Substitutions in a minibinder against ribosomal protein mL53

The target is large ribosomal subunit protein mL53 from Streptophytina, possibly a single domain of it.

Target sequence: MLKYLSKVRVEFNALDKRASSALEFLAQCNSRKARSSNPNCEVVVKRRTDNAPPVVAVTFTNGREEVMDGTSMAANQIRTKILEQAELMETEKMFRDAGYDWPVIIPMEEVEASRREMAMKAEKKAEKKIVSKTGTETKLS

Starting binder sequence: SEAEKILKLMRQLLAKMRLKIRQMEEIVKRGPSPANRVEYESKKRLYNHNLELYNIMDFRYQRALAAAQ

Backbone model:
């Protein structure tokens, strides 16, 4: 979970009943598995005394920051969103290791041509299905 | 070539993701929970994103091969 994070900041009021997901997430960040995946990740806790909602803010190693509202998100939703971004960063690393630039810049002409080819493949698949469905009924020349 | 290397890695990644998605589909069928559905939908979004990227990269590569002939 912490592999691509440089900082995790969890803010909550200890008396706020809405803080349960943020506290659960904080516990996941302090697990041995999480800490061993990136011991350099800074985990910061800020205890608040006001009515501010619980917050989970993370900073990725590429500098991207995500701020999540602990009142609307369960701990597993917070984790899933972080992992989703982490998987995109794994894809970036894979491209860099293969010698490609990231993000991949593809001319719009190539994008449109690729989409046309995929549409043609889908049409042929659908046509093949229709022919097999009607092949005993119609003998087209 | 570099294009062949990245396409092979992308195919391996996509195959892994398909297997994970199949496993998650079974879990959701047996007892849908909001947590399991969120994780499932997230993995499907990532898969579709990676699949589109692969298709574009493969199209570019196939055009380059055709041009060399």
């Amino acid at each position: 979970m912490l592999k691509y994070l440089s900082k995790v900041r969890v803010e909550f009021n200890a008396l706020d009943k809405r803080a349960s997901s943020a506290l659960e997430f904080l516990a996941q960040c302090n697990s041995r598995k999480a800490r061993s995946s990136n011991p350099n990740c800074e985990v910061v806790v800020k205890r608040r005394t006001d009515n501010a909602p619980p917050v989970v803010a993370v900073t990725f190693t590429n500098g991207r920051e995500e701020v999540m509202d602990g009142t609307s998100m369960a701990a597993n939703q917070i984790r899933t969103k972080i992992l989703e971004q982490a998987e995109l960063m794994e894809t970036e690393k894979m491209f860099r290791d293969a010698g490609y630039d990231w993000p991949v810049i593809i001319p719009m002409e190539e994008v449109e041509a690729s989409r046309r080819e995929m549409a043609m493949k889908a049409e042929k698949k659908a046509e093949k299905k229709i022919v097999s469905k009607t092949g005993t009924e119609t003998k087209l020349s | 070539s570099e294009a062949e290397k990245i396409l092979k890695l992308m195919r391996q990644l996509l195959a892994k993701m398909r297997l994970k998605i199949r496993q998650m589909e079974e879990i959701v069928k047996r007892g849908p929970s909001p947590a399991n559905r969120v994780e499932y939908e997230s993995k499907k979004r990532l898969y579709n994103h990676n699949l589109e990227l692969y298709n574009i990269m493969d199209f570019r590569y196939q055009r380059a091969l055709a041009a060399a002939q």

All structures here are computed rather than measured, so every effect on binding is a prediction.

What happens when the starting binder receives L19R in helix 1 and V38E in helix 2?

Result: The mutant is predicted to bind far better and becomes the running best. Binder position 19 makes no lasting contact with either side chain. V38 lies against the target's Q77, and the longer E38 also reaches T80, a polar patch that plausibly suits glutamate. The binder's L13 also takes over from I6 against the target's M94, F95 and A98. Neither substitution can be credited alone.

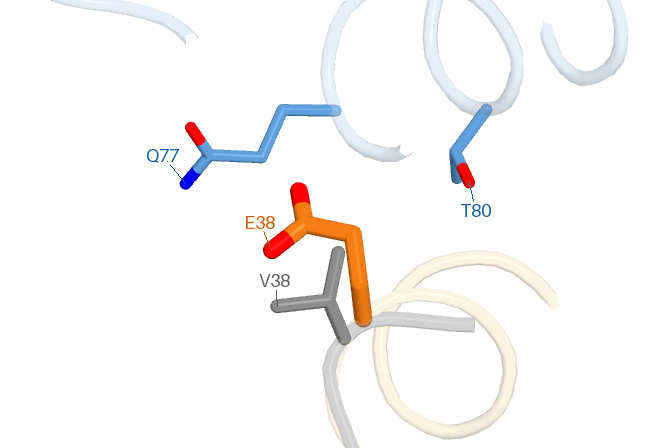
V38E beside the target's Q77 and T80, with the old side chain gray, the new one orange and target residues blue. Each close-up shows one of several predicted models, with close polar atoms joined by dashes; the text follows the consensus of the predictions, so the two can differ.

How does M57Y, in helix 2, compare with the running best?

Result: It is predicted to be tolerated without benefit and is not kept. Tyrosine retains methionine's contacts with the target's F95 and Y100 and adds V104. This hydrophobic patch apparently has room for a ring but does not reward it.

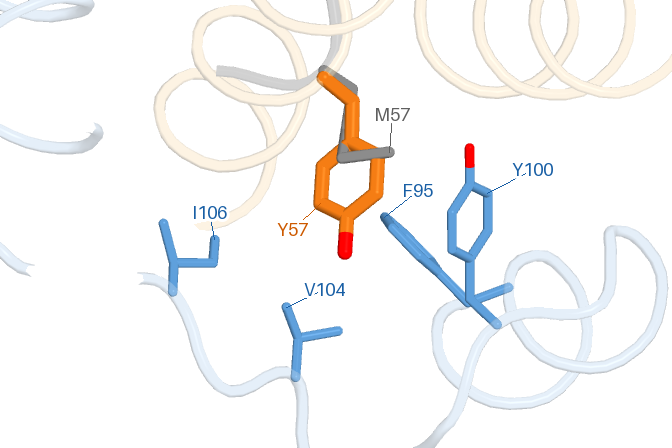
M57Y with the target's F95, Y100, V104 and I106.

What do K16A in helix 1 and I56T and R63I in helix 2 do together?

Result: Predicted binding is about the same, and the running best stands. A16 rests against the target's M94, which lysine only grazed. T56 keeps isoleucine's contact with the target's I106, perhaps through its methyl group, while binder position 63 stays out of the interface.

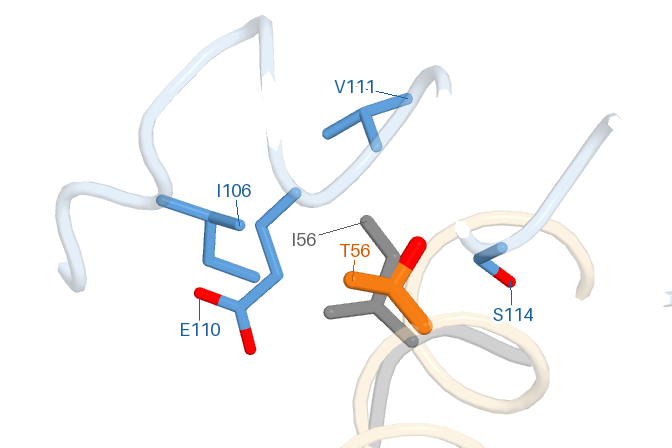
I56T with the target's I106, E110, V111 and S114.

What is the effect of pairing L13V in helix 1 with R45Y in helix 2?

Result: The predicted effect is negative, so both are dropped. L13 spans the target's M94, F95, A98 and Y100, whereas the shorter valine reaches only F95 and Y100. Y45 still lies against the target's E84 but cannot form arginine's salt bridge. Either loss could be responsible.

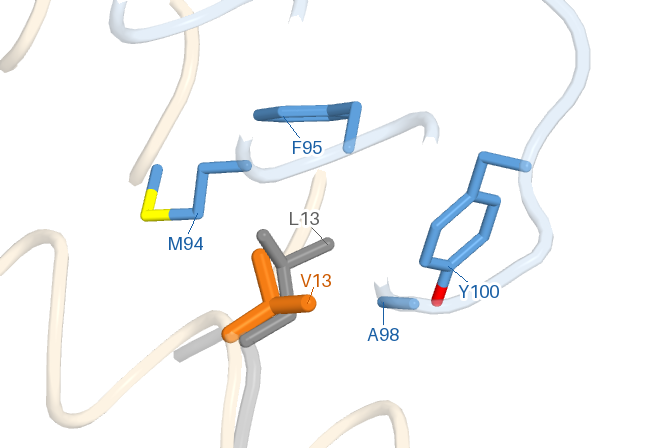
L13V with the target's M94, F95, A98 and Y100.

How does the binder respond to S42F in helix 2?

Result: This substitution is predicted to weaken binding and is discarded. Serine donates a hydrogen bond to the target's E84. Phenylalanine touches T80, L83 and E84 but cannot make that bond, and the binder's R45 and L46 also lose hold of E84. The bulky ring probably disrupts the whole arrangement around this glutamate.

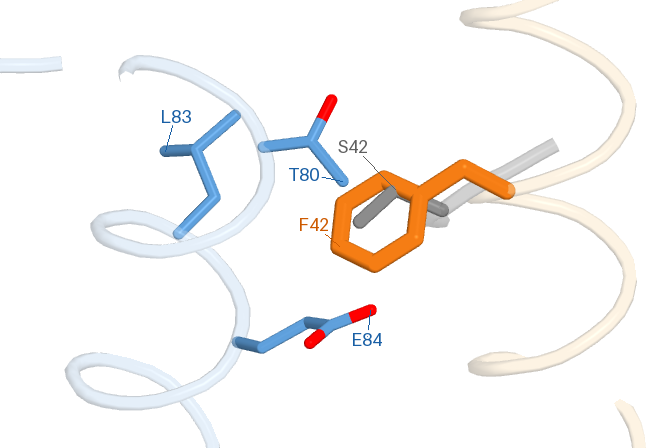
S42F with the target's T80, L83 and E84.

What follows from E39D and F59V, both in helix 2?

Result: The pair is predicted to leave binding much as it was and is not adopted. E39 only brushes the target's T80, while D39 hydrogen-bonds to it and forms a salt bridge with R79. F59 covers the target's E110, A113, S114 and E117, but valine just skims E117. The binder's S42 also loses its hydrogen bond, so gains and losses may cancel.

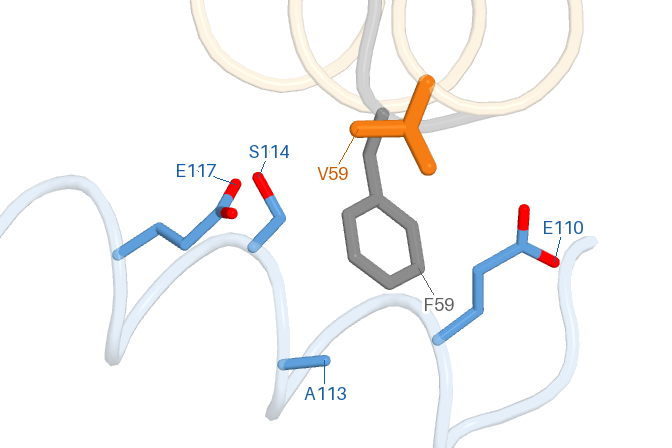
F59V with the target's E110, A113, S114 and E117.

What if L13N in helix 1 joins N50S and L53I in helix 2?

Result: The mutant is predicted to bind far worse and is rejected. It cannot be placed reliably on the target, so only the old contacts offer clues. L13 occupies the hydrophobic patch around the target's F95, L53 also touches F95, and N50 hydrogen-bonds to the target's T91. A polar asparagine on that patch is a plausible cost, but the other substitutions may contribute.

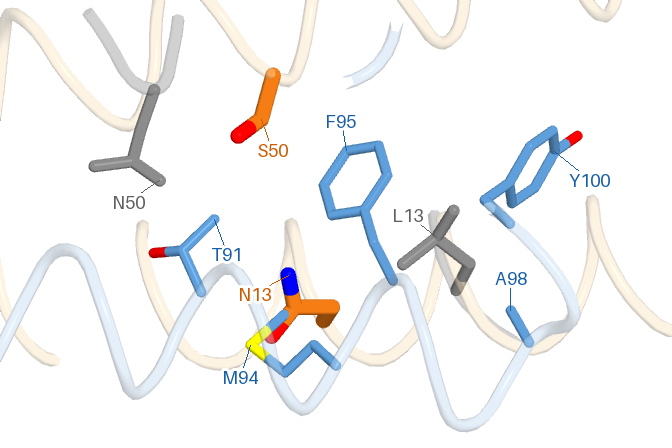
L13N and N50S, laid onto the earlier design's pose, with the target's T91, M94, F95, A98 and Y100.

What comes of combining I56M with M57Y in helix 2?

Result: The predicted effect is neutral, and neither is carried forward. M56 keeps the target's I106 and adds V111, while Y57 extends from the target's F95 and Y100 to V104 and I106. As with M57Y alone, wider hydrophobic contact brings no evident gain.

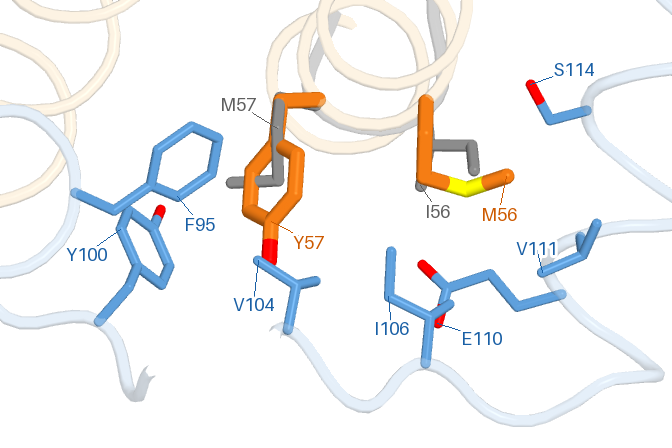
M57Y and I56M with target residues including F95, Y100, V104, I106 and V111.

How do L9F in helix 1 and L46F in helix 2 fare?

Result: They are predicted to be tolerated, leaving the running best unchanged. F9 settles against the target's A98, which leucine hardly reached. F46 meets the same target residues as L46, namely E84, E87 and L88, so both sites seem able to hold a ring. The binder's N50 loses its hydrogen bond to the target's T91 with no net penalty.

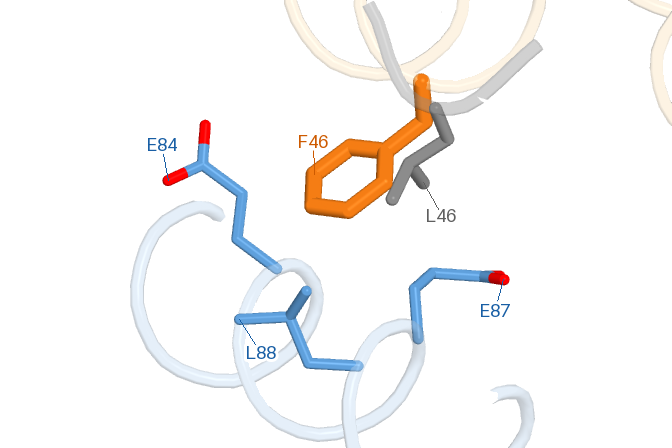
L46F with the target's E84, E87 and L88.

What do L46M and L53N, both in helix 2, do to binding?

Result: They are predicted to weaken it and are set aside. M46 keeps the target's E87 and L88 but loses E84. N53 scarcely reaches the target's F95, against which leucine sat. A polar amide is probably a poor partner for that ring, although the two effects are not separated.

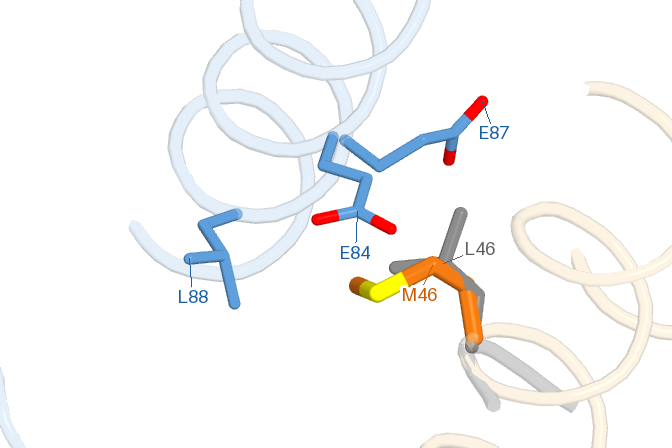
L46M with the target's E84, E87 and L88.

What happens with S42N and L46K in helix 2?

Result: The pair is predicted to be severely damaging and is not kept. No dependable bound structure emerges to explain why. The substitutions replace both the serine bonded to the target's E84 and the leucine lying across E84, E87 and L88. Lysine might seem a natural partner for these glutamates, but matching charges evidently does not suffice here.

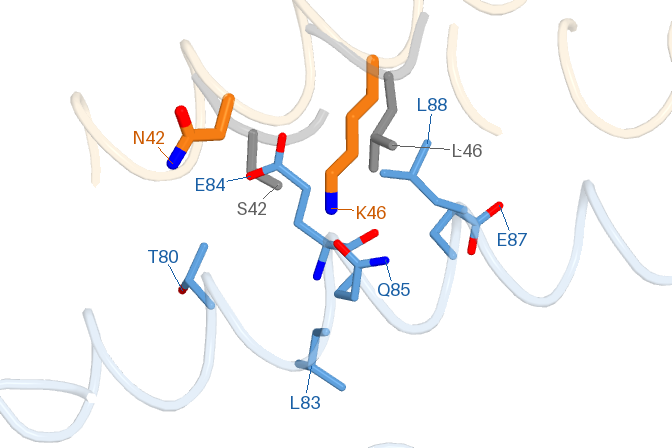
L46K and S42N, laid onto the earlier design's pose, with target residues including T80, E84, E87 and L88.

What is the outcome of N55M, I56Y and F59Y together in helix 2?

Result: The combination is predicted to strengthen binding and becomes the running best. N55 only grazed the target's S114, whereas M55 meets M118. Y56 spreads from the target's I106 to V104 and P107, and Y59 keeps E110 and S114 while giving up A113 and E117. The binder repositions, bringing its L53 against the target's W102 and V104, while its R60 trades a salt bridge with E110 for contact with Y100. Better coverage of the target's hydrophobic loop may explain the gain, but no substitution is isolated.

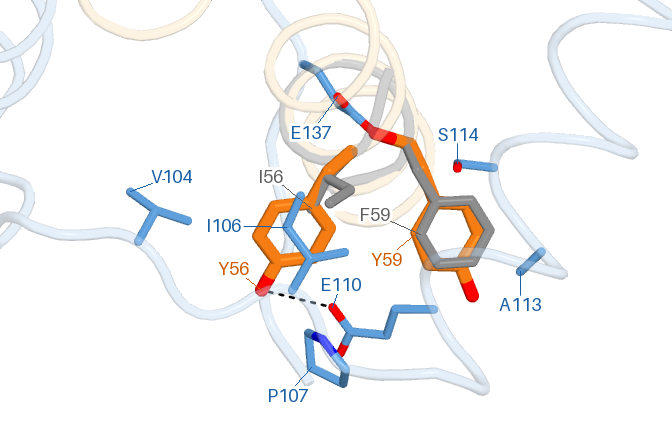
F59Y and I56Y, with the old binder laid onto the new pose, beside target residues including V104, I106, P107, E110 and S114.

How does this running best respond to Y59M and Y61K in helix 2?

Result: The predicted effect is negative, and both tyrosines stay. M59 touches the target's E110 but loses S114, and binder position 61 has no stable contact before or after. The binder also moves, with its I6 replacing L13 against the target's M94 and F95. Losing the ring at 59 may matter, though valine there was tolerated in an earlier mutant.

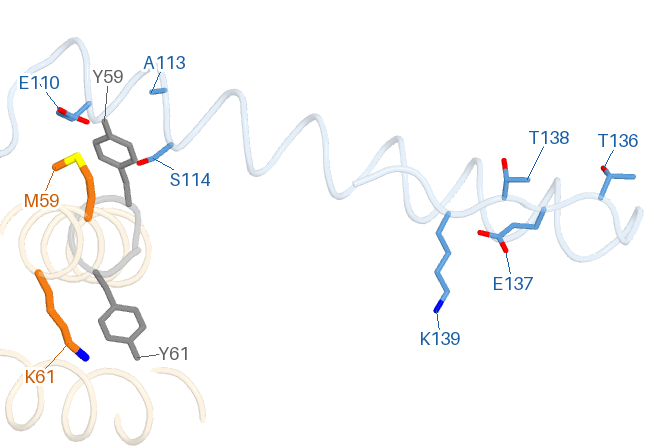
Y59M and Y61K with target residues including E110, A113 and S114.

What about A15E and K20Y in helix 1 with L46E in helix 2?

Result: The mutant is predicted to bind about equally well and is not adopted. Binder position 15 remains outside the interface. K20 forms salt bridges with the target's E87 and E90 and touches M94, while Y20 hydrogen-bonds to E87 and lies against it. E46 loses the target's L88 and puts a negative charge near E84. These changes look costly, but a shift brings the binder's L9 onto the target's M94 and F95 and its E2 into a hydrogen bond with Y100, which may compensate.

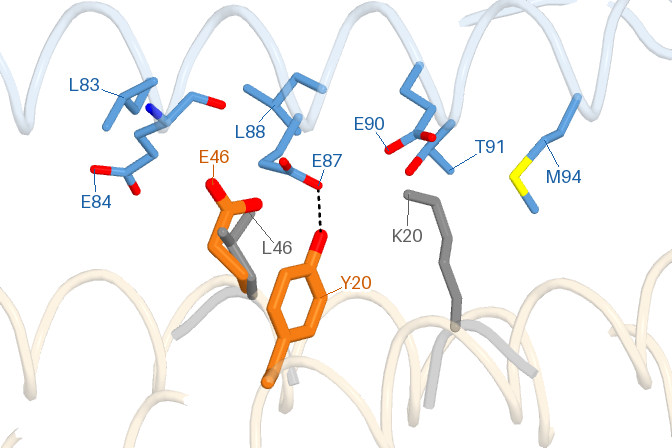
L46E and K20Y with target residues including E84, E87, L88, E90 and M94.

What does M10R in helix 1 do on its own?

Result: It is predicted to be advantageous and joins the running best. M10 lightly touches the target's Y100, and R10 has no persistent contact. The binder shifts so that its E2 hydrogen-bonds to Y100 and its L9 meets the target's M94 and F95, while its L13 leaves A98 and Y100 and its M17 leaves F95. The previous mutant shows these same changes without a gain, so contacts do not fully explain this one. Arginine may simply suit an exposed site better than methionine.

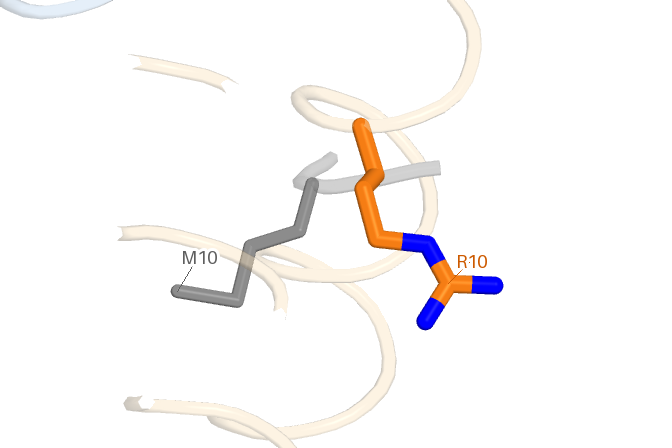
M10R, with the old binder laid onto the new pose and no target residue close enough to be drawn.

How do K5H and L9H in helix 1 fare alongside D58T in helix 2?

Result: They are predicted to be damaging and are discarded. L9 now covers the target's M94, F95, A98 and Y100, but the more polar histidine only skirts D97 and A98. T58 loses aspartate's salt bridge with the target's R115, and H5 loses lysine's faint contact with A98. The changes at 9 and 58 are the likelier causes.

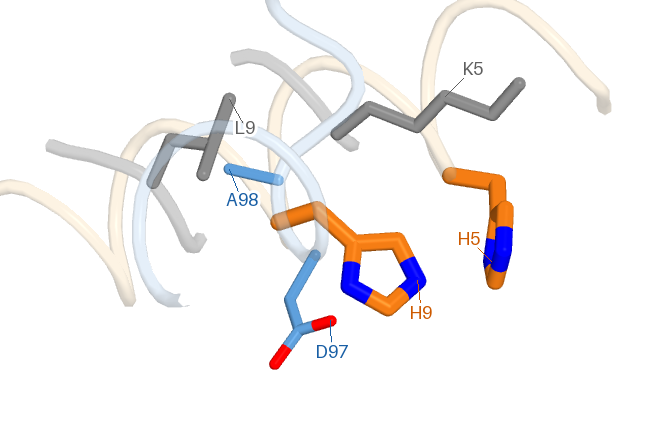
L9H and K5H, with the old binder laid onto the new pose, beside the target's D97 and A98.

What is the effect of E38Q, N50R and Y59K in helix 2?

Result: The mutant is predicted to bind far worse, so the running best stands. Q38 loses glutamate's hydrogen bond to the target's Q77, and R50 loses asparagine's marginal contact with T91. Y59 hydrogen-bonds to the target's E110 and lies along V111 and S114, whereas K59 forms salt bridges with E110 and E117. The binder shifts, and its L9 leaves the target's M94 and F95. The new salt bridges apparently cannot offset the combined losses.

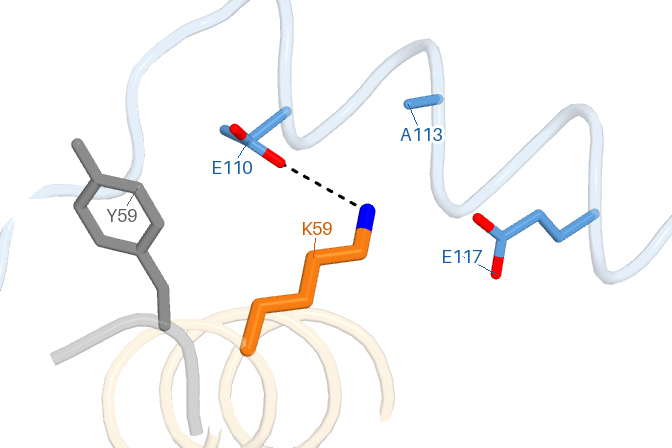
Y59K, with the old binder laid onto the new pose, beside the target's E110, A113 and E117.

The overall best design carries M10R, L19R, V38E, N55M, I56Y and F59Y. It is predicted to bind far better than the start, with a confidently modeled interface.

Final binder sequence: SEAEKILKLRRQLLAKMRRKIRQMEEIVKRGPSPANREEYESKKRLYNHNLELYMYMDYRYQRALAAAQ

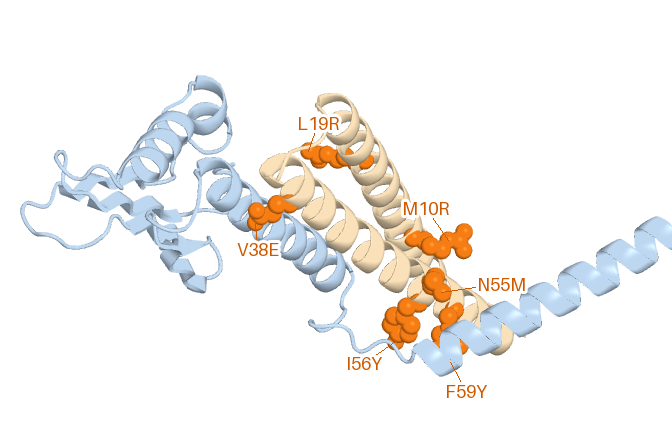
The final complex, with the target pale blue, the binder pale orange and side chains that differ from the start as orange spheres.

The predictions favor hydrophobic side chains over the target's M94, F95 and neighboring loop from Y100 to P107. The binder supplies leucines at 9, 13 and 53, tyrosine at 56 and methionine at 57. Mutants with polar residues at 9, 13 or 53, or valine at 13, are predicted to bind worse, though each carries other substitutions. Extra bulk at 57 brings nothing.

Along the target's acidic helix, the predictions favor a small serine at binder position 42 and arginine at 45, both engaging E84, with glutamate at 38 facing Q77. The binder's K16 and K20 pair with the target's E87 but appear replaceable. Binder position 46 keeps its leucine, although mutants with phenylalanine or glutamate there are tolerated. Against the target's helix from E110 to M118, the favored binder has methionine at 55, aspartate at 58 and tyrosine at 59. Away from direct contact, arginine is preferred to methionine at binder position 10.

The predictions argue against a bulky ring at 42, and they counsel caution at 50, since both mutants that replace its asparagine fare much worse. They also discourage adding lysine merely because the target is acidic nearby: the mutants with lysine at 46 or 59 are both predicted to bind far worse.